# Refining a minibinder against a Mucilaginibacter histidine phosphatase family protein

The target is a histidine phosphatase family protein from Mucilaginibacter, or possibly one domain of it. Its binding site spans helices and loops, with hydrophobic side chains bordered by charged ones.

Target sequence: MKKLLLIRHAKAVHDLSYDDFERPLRKSGIKDAEFMAERLLAEKIIPQKLFTSPALRTLSTADIFTQFLSLSKPKEDIRIYEASRLTLVNLINGFDDKFDFVGLVGHNPAMEQVIHYLTGQLVDFPTCAIALIEFEMDSWEMISAGMGTVKWYSIPKED

Starting binder, a helical miniprotein of 63 residues: MDEKTFQVLLDRYLEFIARRKNPESAERLKKAMQEVIDSDEQLKEMDKAFEEELKEIRKKRGQ

Structure prediction before any mutation:
Amino acid sequence: MKKLLLIRHAKAVHDLSYDDFERPLRKSGIKDAEFMAERLLAEKIIPQKLFTSPALRTLSTADIFTQFLSLSKPKEDIRIYEASRLTLVNLINGFDDKFDFVGLVGHNPAMEQVIHYLTGQLVDFPTCAIALIEFEMDSWEMISAGMGTVKWYSIPKED
Amino acid sequence: MDEKTFQVLLDRYLEFIARRKNPESAERLKKAMQEVIDSDEQLKEMDKAFEEELKEIRKKRGQ
């Protein structure tokens, strides 16, 4: 069984003076990431490895999750930045099979498109949304269209 | 904000600034972090650390 945790980066500033790659998280985004990381910890949803785009907003989001979940340093991969669905699926197919549970922090619209491609499910994926997808497969390379199921989904919302 | 979260973000911002080697990026990110600090009493004491690290990055880049 393989498990994939998809995380959309937390809310970043929308100030046009920033290069897109350099937009930092805003205060509300930081709070959302803390909240969602605590939620993962409470549910014991803890990946073995976390991949991230090298954009500041995805790196910062990944760092917060890493701290709360006591993970190893996130692995940066430039292909995640402004990725197409195809690029993300190819990256997922390349994951090391010694890891059965891998997380990825990335960007929309690719996150929503990958979820739909892998599961057939349509989900809203706002900033800092999280989806856990499970596959009845032993190889990342074999994962393709419709083979996954969303087993857990959460967004930053107060009850 | 959790103090550990602030330290993690400070370290990330400083590392990111060092990679970009762009003084304008450094100033924008300092301003962004200062805004977070100004809204949180616990974080005001860490402001000095952020300023000193930016000075060190600029020195290294200038050499």
């Amino acid at each position: 069984m393989k498990k994939l945790l998809l995380i959309r980066h937390a809310k970043a500033v929308h100030d046009l003076s920033y290069d897109d790659f350099e937009r930092p998280l805003r205060k509300s985004g930081i709070k959302d990431a803390e909240f969602m990381a605590e939620r993962l910890l409470a549910e014991k949803i803890i990946p073995q490895k976390l991949f991230t785009s090298p954009a500041l907003r995805t790196l910062s989001t990944a760092d917060i999750f890493t701290q709360f979940l006591s993970l190893s340093k996130p692995k940066e991969d430039i292909r995640i930045y402004e990725a197409s669905r195809l690029t993300l699926v190819n990256l997922i197919n390349g994951f090391d099979d010694k890891f059965d549970f891998v997380g990825l922090v990335g960007h929309n619209p690719a996150m929503e498109q990958v979820i739909h491609y892998l599961t057939g499910q349509l989900v809203d994926f706002p900033t800092c949304a999280i989806a856990l997808i499970e596959f009845e497969m032993d190889s990342w390379e074999m994962i393709s269209a419709g083979m996954g199921t969303v087993k857990w989904y959460s967004i930053p919302k107060e009850d | 904000m959790d103090e550990k979260t602030f330290q993690v973000l400070l370290d990330r911002y400083l590392e990111f600034i060092a990679r970009r080697k762009n003084p304008e990026s450094a100033e924008r990110l300092k301003k962004a972090m200062q805004e977070v600090i100004d809204s949180d009493e616990q974080l005001k004491e860490m402001d000095k650390a952020f300023e000193e690290e930016l000075k060190e990055i600029r020195k290294k880049r200038g050499q």

The target's hydrophobic surface includes Phe21, Pro24, Ile30, Leu56, Leu59 and Ile64, and its charged residues include Glu22, Lys27, Glu34, Asp63, Lys73 and Glu76. All structures and outcomes here come from computation, not experiment.

Every change is made in the binder. Each mutant is built on and compared with the baseline, the best design so far.

## Val8Tyr and Leu9Asn

Is Val8Tyr with Leu9Asn favourable or unfavourable for binding? It is predicted to be strongly unfavourable.

In the binder's first helix, Val8 rests against target Asp63 and Gln67, and Leu9 against target Ile30, Ser60 and Ile64. The mutant cannot be placed reliably on the target. Tyrosine may be too bulky, or asparagine too polar for a largely hydrophobic patch, but their effects cannot be separated.

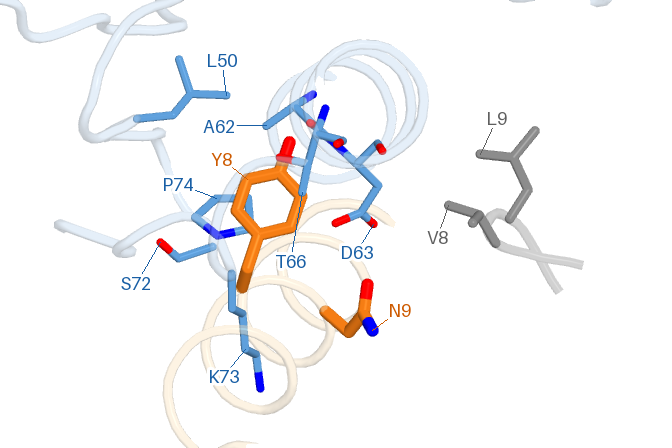
Val8Tyr and Leu9Asn laid onto the baseline pose, with old side chains gray, new ones orange, and target Leu50, Ala62, Asp63, Thr66, Ser72, Lys73 and Pro74 blue. In every panel, a dashed line is a polar contact in that particular model; the text goes by what most predictions agree on, which may be fewer bonds.

## Thr5Trp and Arg19Asn

Does Thr5Trp with Arg19Asn sacrifice binding strength? Yes, predicted strength falls sharply.

Early in the first helix, Thr5 hydrogen-bonds to target Glu34 and Gln67 and touches Ile64. Farther along, binder Arg19 forms a salt bridge with target Glu76. No trustworthy pose emerges for the mutant. Tryptophan may crowd a small polar position, while asparagine lacks arginine's reach and charge.

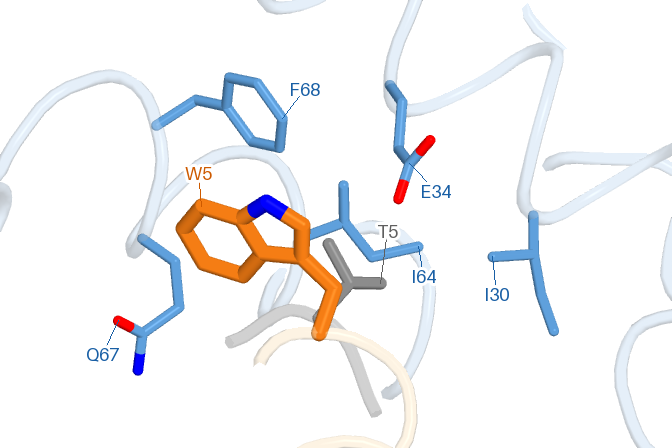
Thr5Trp with target Ile30, Glu34, Ile64, Gln67 and Phe68.

## Asp2Ser and Met33Ala

How should Asp2Ser with Met33Ala compare with the baseline? Binding is expected to improve.

In the binder's opening loop, Asp2 bonds to target Glu34 only through its backbone. Serine keeps that hydrogen bond, adds one from its side chain and removes a negative charge beside the glutamate. Binder position 33, in the second helix, has no lasting target contact before or after. Serine offers the more visible explanation, but either change could contribute. Both enter the baseline.

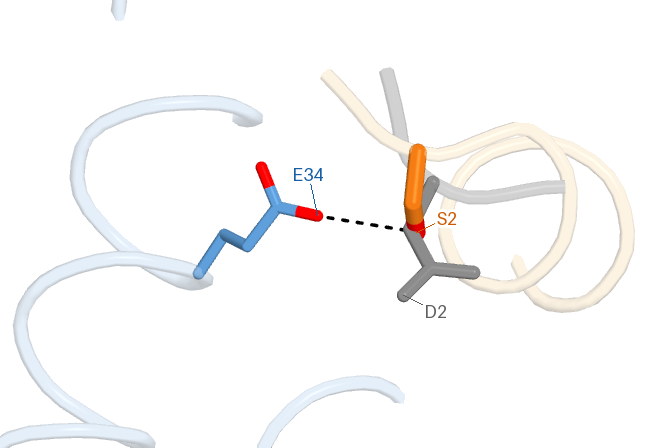
Asp2Ser with target Glu34.

## Arg19His

Is Arg19His favourable or unfavourable? The prediction is very unfavourable.

The salt bridge to target Glu76 disappears, and histidine finds no stable partner. It is shorter than arginine and mostly uncharged at neutral pH, so the result suggests that this position needs a long, positive side chain.

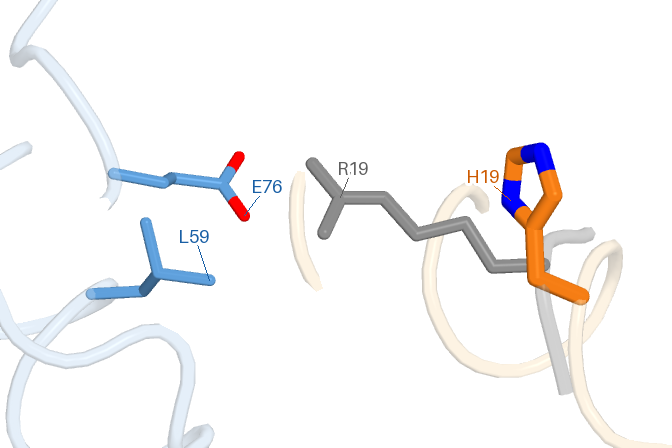
Arg19His with target Leu59 and Glu76.

## Ser2Asn and Phe16Gly

Does Ser2Asn with Phe16Gly cost binding strength? Yes, the computed loss is large.

Phe16, in the first helix, nestles among target Phe21, Glu22, Leu56 and Leu59. Glycine gives up all that packing and may also loosen the helix. Binder Asn2 keeps only the backbone bond to target Glu34. Losing the ring is a plausible cause, although this mutant does not isolate it.

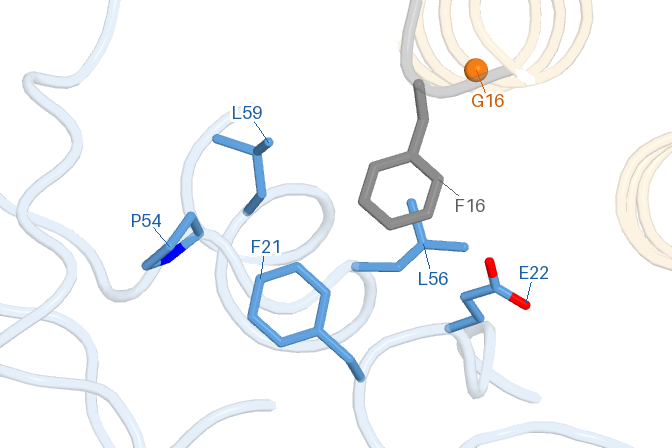
Phe16Gly with target Phe21, Glu22, Pro54, Leu56 and Leu59.

## Arg28Gln

What should Arg28Gln do relative to the baseline? It is expected to impair binding.

In the current baseline, Arg28 reaches from the second helix to target Tyr18 and forms a salt bridge with Glu22. Glutamine keeps the Tyr18 contacts and adds hydrogen bonds to target Ser17, but loses the bridge. The new bonds apparently do not replace the charge pairing.

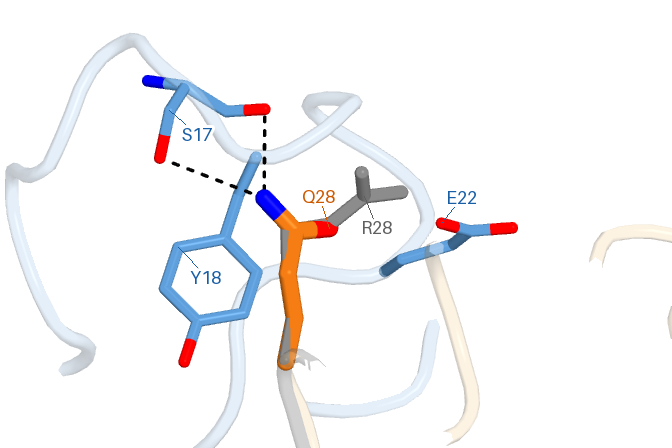
Arg28Gln with target Ser17, Tyr18 and Glu22.

## Arg12Gly and Arg20Met

Does Arg12Gly with Arg20Met help or hurt binding? It is predicted to hurt badly.

Both positions are in the first helix. Arg12 lies along target Leu56 and Leu59 and pairs with Asp63, while binder Arg20 forms salt bridges with target Asp19 and Glu22. The mutant's placement is uncertain. Neither replacement can form a salt bridge, which may explain the loss on this acidic surface.

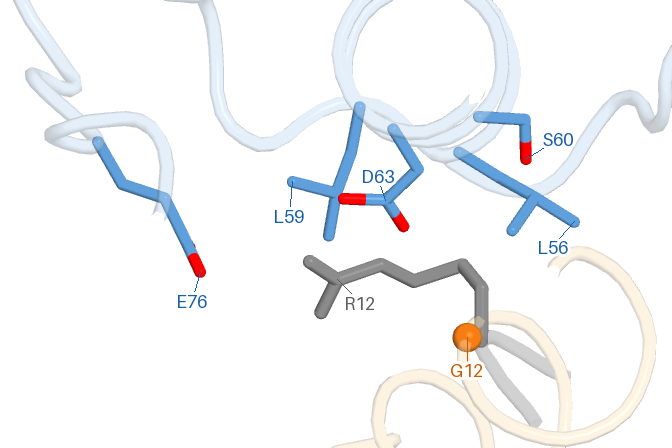
Arg12Gly with target Leu56, Leu59, Ser60, Asp63 and Glu76.

## Lys4Ser and Arg28Leu

Does Lys4Ser with Arg28Leu sacrifice strength? Yes, modelled binding weakens.

Lys4, in the first helix, leans on target Gln67, which serine only grazes. Binder Leu28 touches target Ser17 and Tyr18 but cannot pair with Glu22. This echoes the glutamine mutant and again suggests that charge matters at position 28, though Lys4Ser may share responsibility.

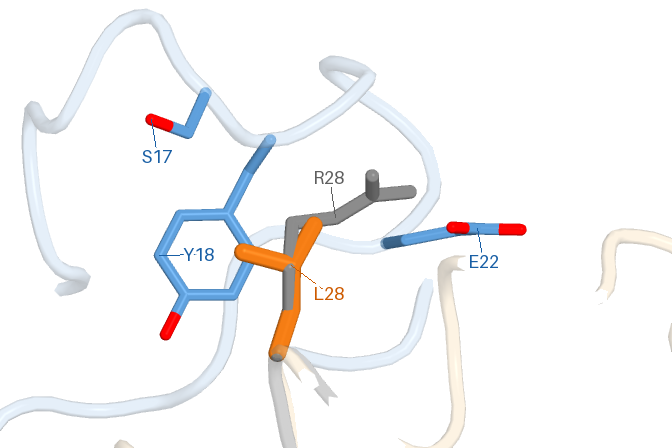
Arg28Leu with target Ser17, Tyr18 and Glu22.

## Phe16Trp

How should Phe16Trp fare against the baseline? Binding is predicted to improve.

Tryptophan keeps the contacts with target Phe21, Glu22, Leu56 and Leu59 and also reaches Ala55. Its larger ring system probably covers this mostly hydrophobic patch more fully. Elsewhere, binder Phe6 and Val8 gain contacts with target Ile30 and Ile64 respectively, while binder Arg20 loses its bridge to target Asp19. Trp16 joins the baseline.

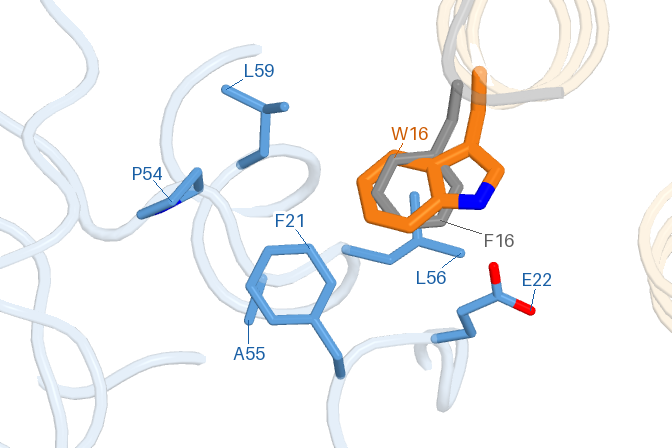
Phe16Trp with target Phe21, Glu22, Pro54, Ala55, Leu56 and Leu59.

## Ala26Ser

Is Ala26Ser favourable or unfavourable? It is computed to be highly unfavourable.

Neither residue at this second-helix position makes lasting contact with the target, so direct contacts do not explain the result. Serine is more polar and less suited to helices than alanine, and might disturb the binder's own fold.

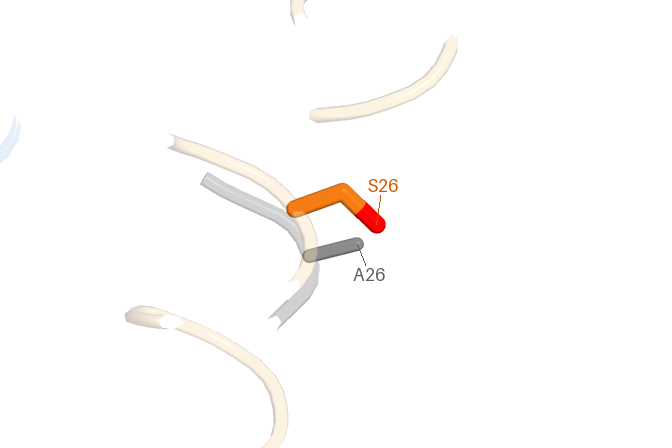
Ala26Ser, with no target residue near enough to draw.

## Leu29Lys

Does Leu29Lys give up binding strength? Yes, the predicted drop is steep.

Leu29, in the second helix, sits against target Pro24 and Leu56. Lysine holds neither contact, and the binder shifts on the target. The likely reason is the cost of burying a charge against nonpolar side chains.

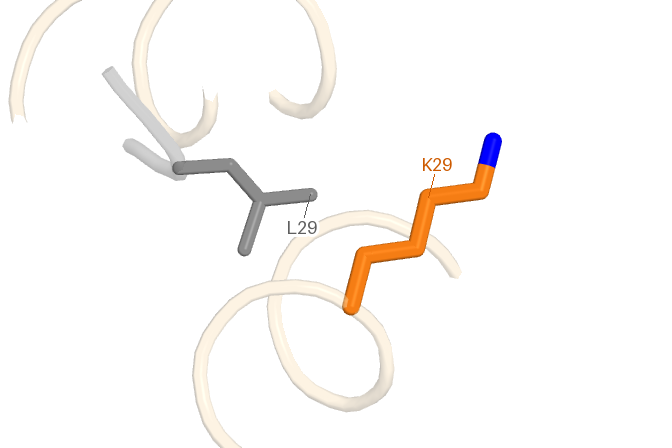
Leu29Lys, with the old binder laid onto the new pose and no target residue near enough to draw.

## Ser25Asn

How should Ser25Asn compare with the baseline? Binding is expected to be much weaker.

Ser25, in the second helix, hydrogen-bonds to target Glu22. Asparagine keeps that bond and also presses against the glutamate, so its contacts show no obvious loss. Perhaps the larger side chain fits awkwardly beside a target residue that binder Trp16, Arg20 and Arg28 also engage.

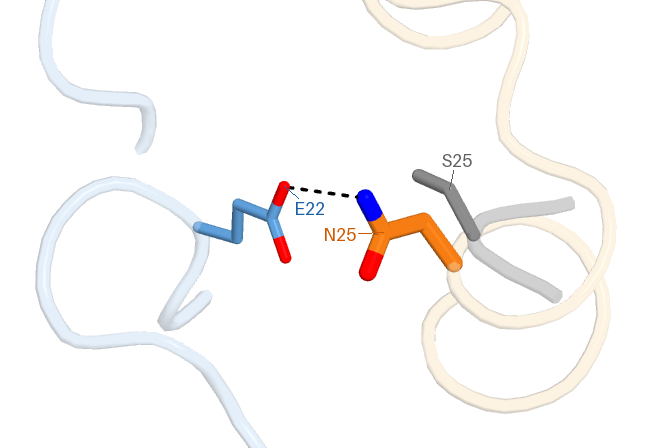
Ser25Asn with target Glu22.

## Asp40Tyr

Is Asp40Tyr good or bad for binding? The prediction is unfavourable.

Asp40, in the third helix, only brushes target Lys27, and tyrosine makes no persistent contact. A loose attraction to the lysine may be lost, but so faint a contact is thin evidence.

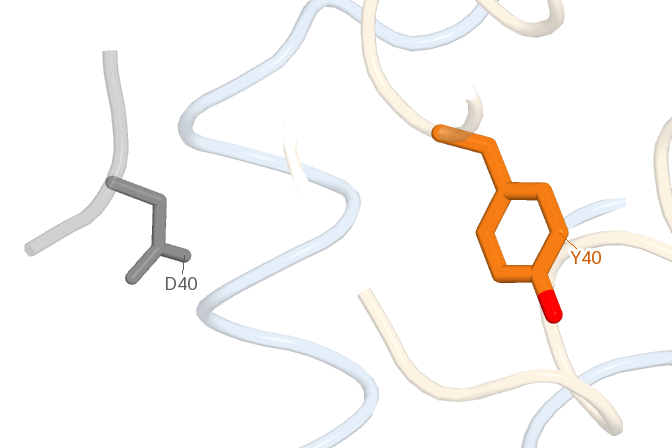
Asp40Tyr, with the old binder overlaid on the new pose and no target residue close enough to show.

## Asp40Asn

Does Asp40Asn sacrifice strength? Yes, computed strength falls a long way.

Asparagine is nearly the same size as aspartate, yet it too loses the light touch on target Lys27. Both replacements remove a negative charge, which may matter for attracting the target or stabilising the third helix. The contacts do not explain why the subtler change costs more.

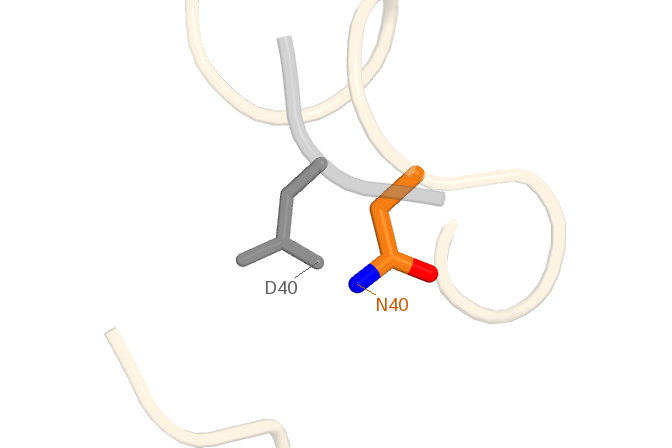
Asp40Asn, with the old binder overlaid on the new pose and no target residue close enough to show.

## Trp16Arg

What should Trp16Arg do relative to the baseline? It is predicted to weaken binding.

Arginine forms a salt bridge with target Glu22, bonds to the backbone of Pro54 and still touches Leu56. However, it gives up target Phe21, Ala55 and Leu59, and binder Arg19 loses its bridge to target Glu76. Broad aromatic packing seems to be worth more here than added polar bonds.

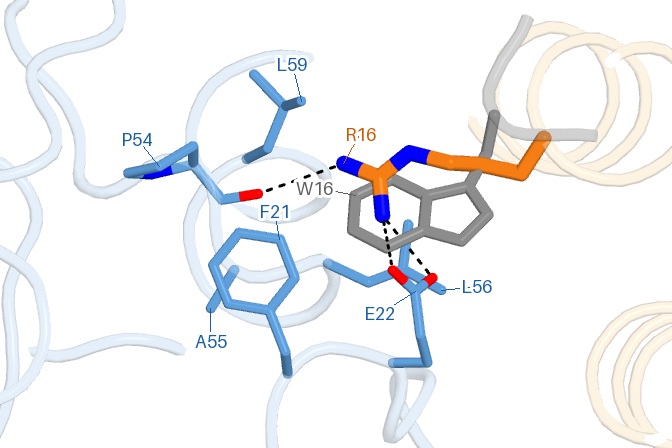
Trp16Arg with target Phe21, Glu22, Pro54, Ala55, Leu56 and Leu59.

## Ile37Val

Is Ile37Val favourable or unfavourable? It is predicted to be favourable.

Ile37, in the loop after the second helix, has no regular target contact, and valine only skims target Lys27. Binder Leu9 regains target Ser60 and Ile64, and binder Ala32 meets target Pro24, while binder Met1, Phe6 and Val8 lose some packing. The same shifts accompany Ala26Ser and Asp40Tyr, so they do not explain the gain. Val37 is carried into the baseline.

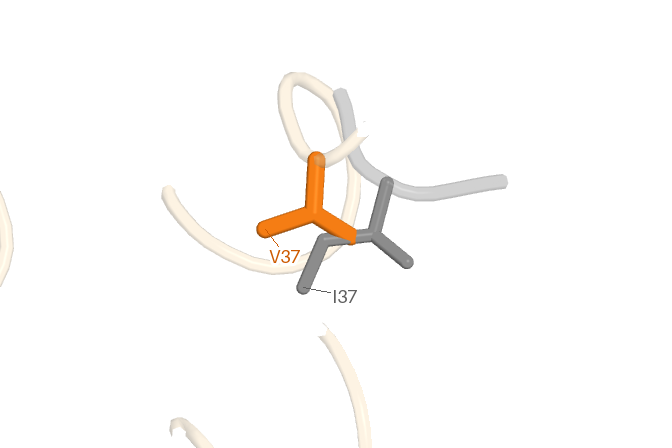
Ile37Val, with no target residue near enough to draw.

## Met1Lys and Arg12Trp

Does Met1Lys with Arg12Trp cost binding strength? Yes, the expected cost is severe.

Met1, at the binder's tip, touches target Ile30. Binder Arg12 offers its hydrocarbon stem to target Leu56 and Leu59 and its charge to Asp63. The mutant yields no dependable pose. Tryptophan cannot keep the salt bridge, and lysine brings charge to a hydrophobic contact, so either could be responsible.

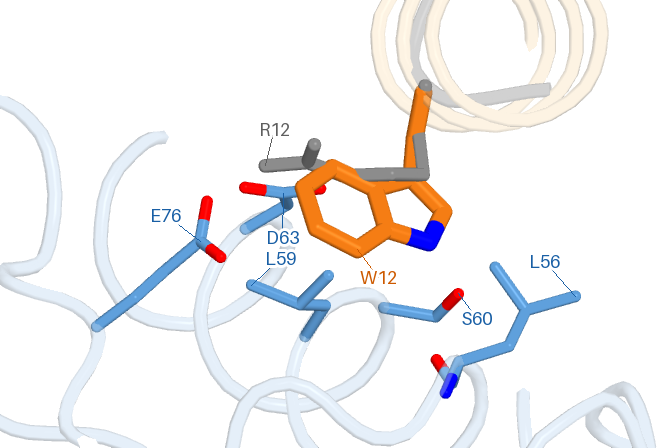
Arg12Trp laid onto the baseline pose, with target Leu56, Leu59, Ser60, Asp63 and Glu76.

## Glu15Asp and Trp16Phe

How should Glu15Asp with Trp16Phe compare with the baseline? Predicted binding is about the same.

Shortening Glu15, in the first helix, breaks its salt bridge with target Lys73. Phenylalanine loses target Ala55 but keeps the other contacts of position 16, and binder Arg20 gains a contact with target Phe21. Given tryptophan's earlier advantage, the changes may offset each other, or that advantage may depend on context. The baseline keeps Glu15 and Trp16.

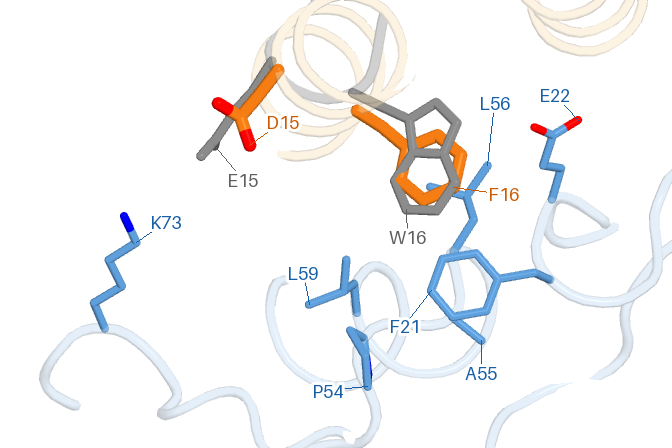
Glu15Asp and Trp16Phe with target Phe21, Glu22, Pro54, Ala55, Leu56, Leu59 and Lys73.

## The resulting design

The best design carries Asp2Ser, Phe16Trp, Met33Ala and Ile37Val. It is predicted to bind far better than the starting binder, and its interface is modelled with confidence.

Final sequence: MSEKTFQVLLDRYLEWIARRKNPESAERLKKAAQEVVDSDEQLKEMDKAFEEELKEIRKKRGQ

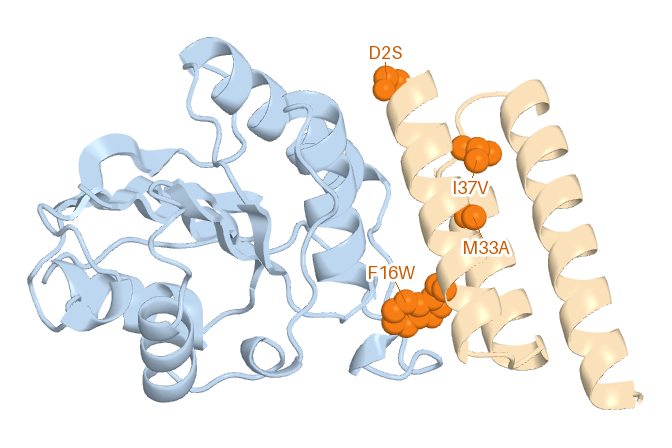
The final complex, with the target pale blue, the binder pale orange and the side chains that differ from the start as orange spheres.

## What this target wants from a binder

The predictions favour a hydrophobic centre: an aromatic ring at binder position 16, tryptophan or possibly phenylalanine, against target Phe21, Leu56 and Leu59, and a nonpolar residue such as leucine at 29 against target Pro24 and Leu56.

Around it, they favour long positive side chains, with binder Arg19 meeting target Glu76 and binder Arg28 meeting target Glu22, alongside a small hydrogen-bonding serine at 25. Paired changes give less direct support for binder Arg12 and Arg20 opposite target Asp63 and Glu22, small hydroxyl-bearing residues at 2 and 5 beside target Glu34, and aliphatic residues at 8 and 9.

They disfavour removing those positive charges, putting charge into the hydrophobic centre, and enlarging Ser25 to asparagine. Binder positions with little target contact also deserve care: the predictions prefer alanine at 26, valine at 37 and aspartate at 40, for reasons the contacts leave open.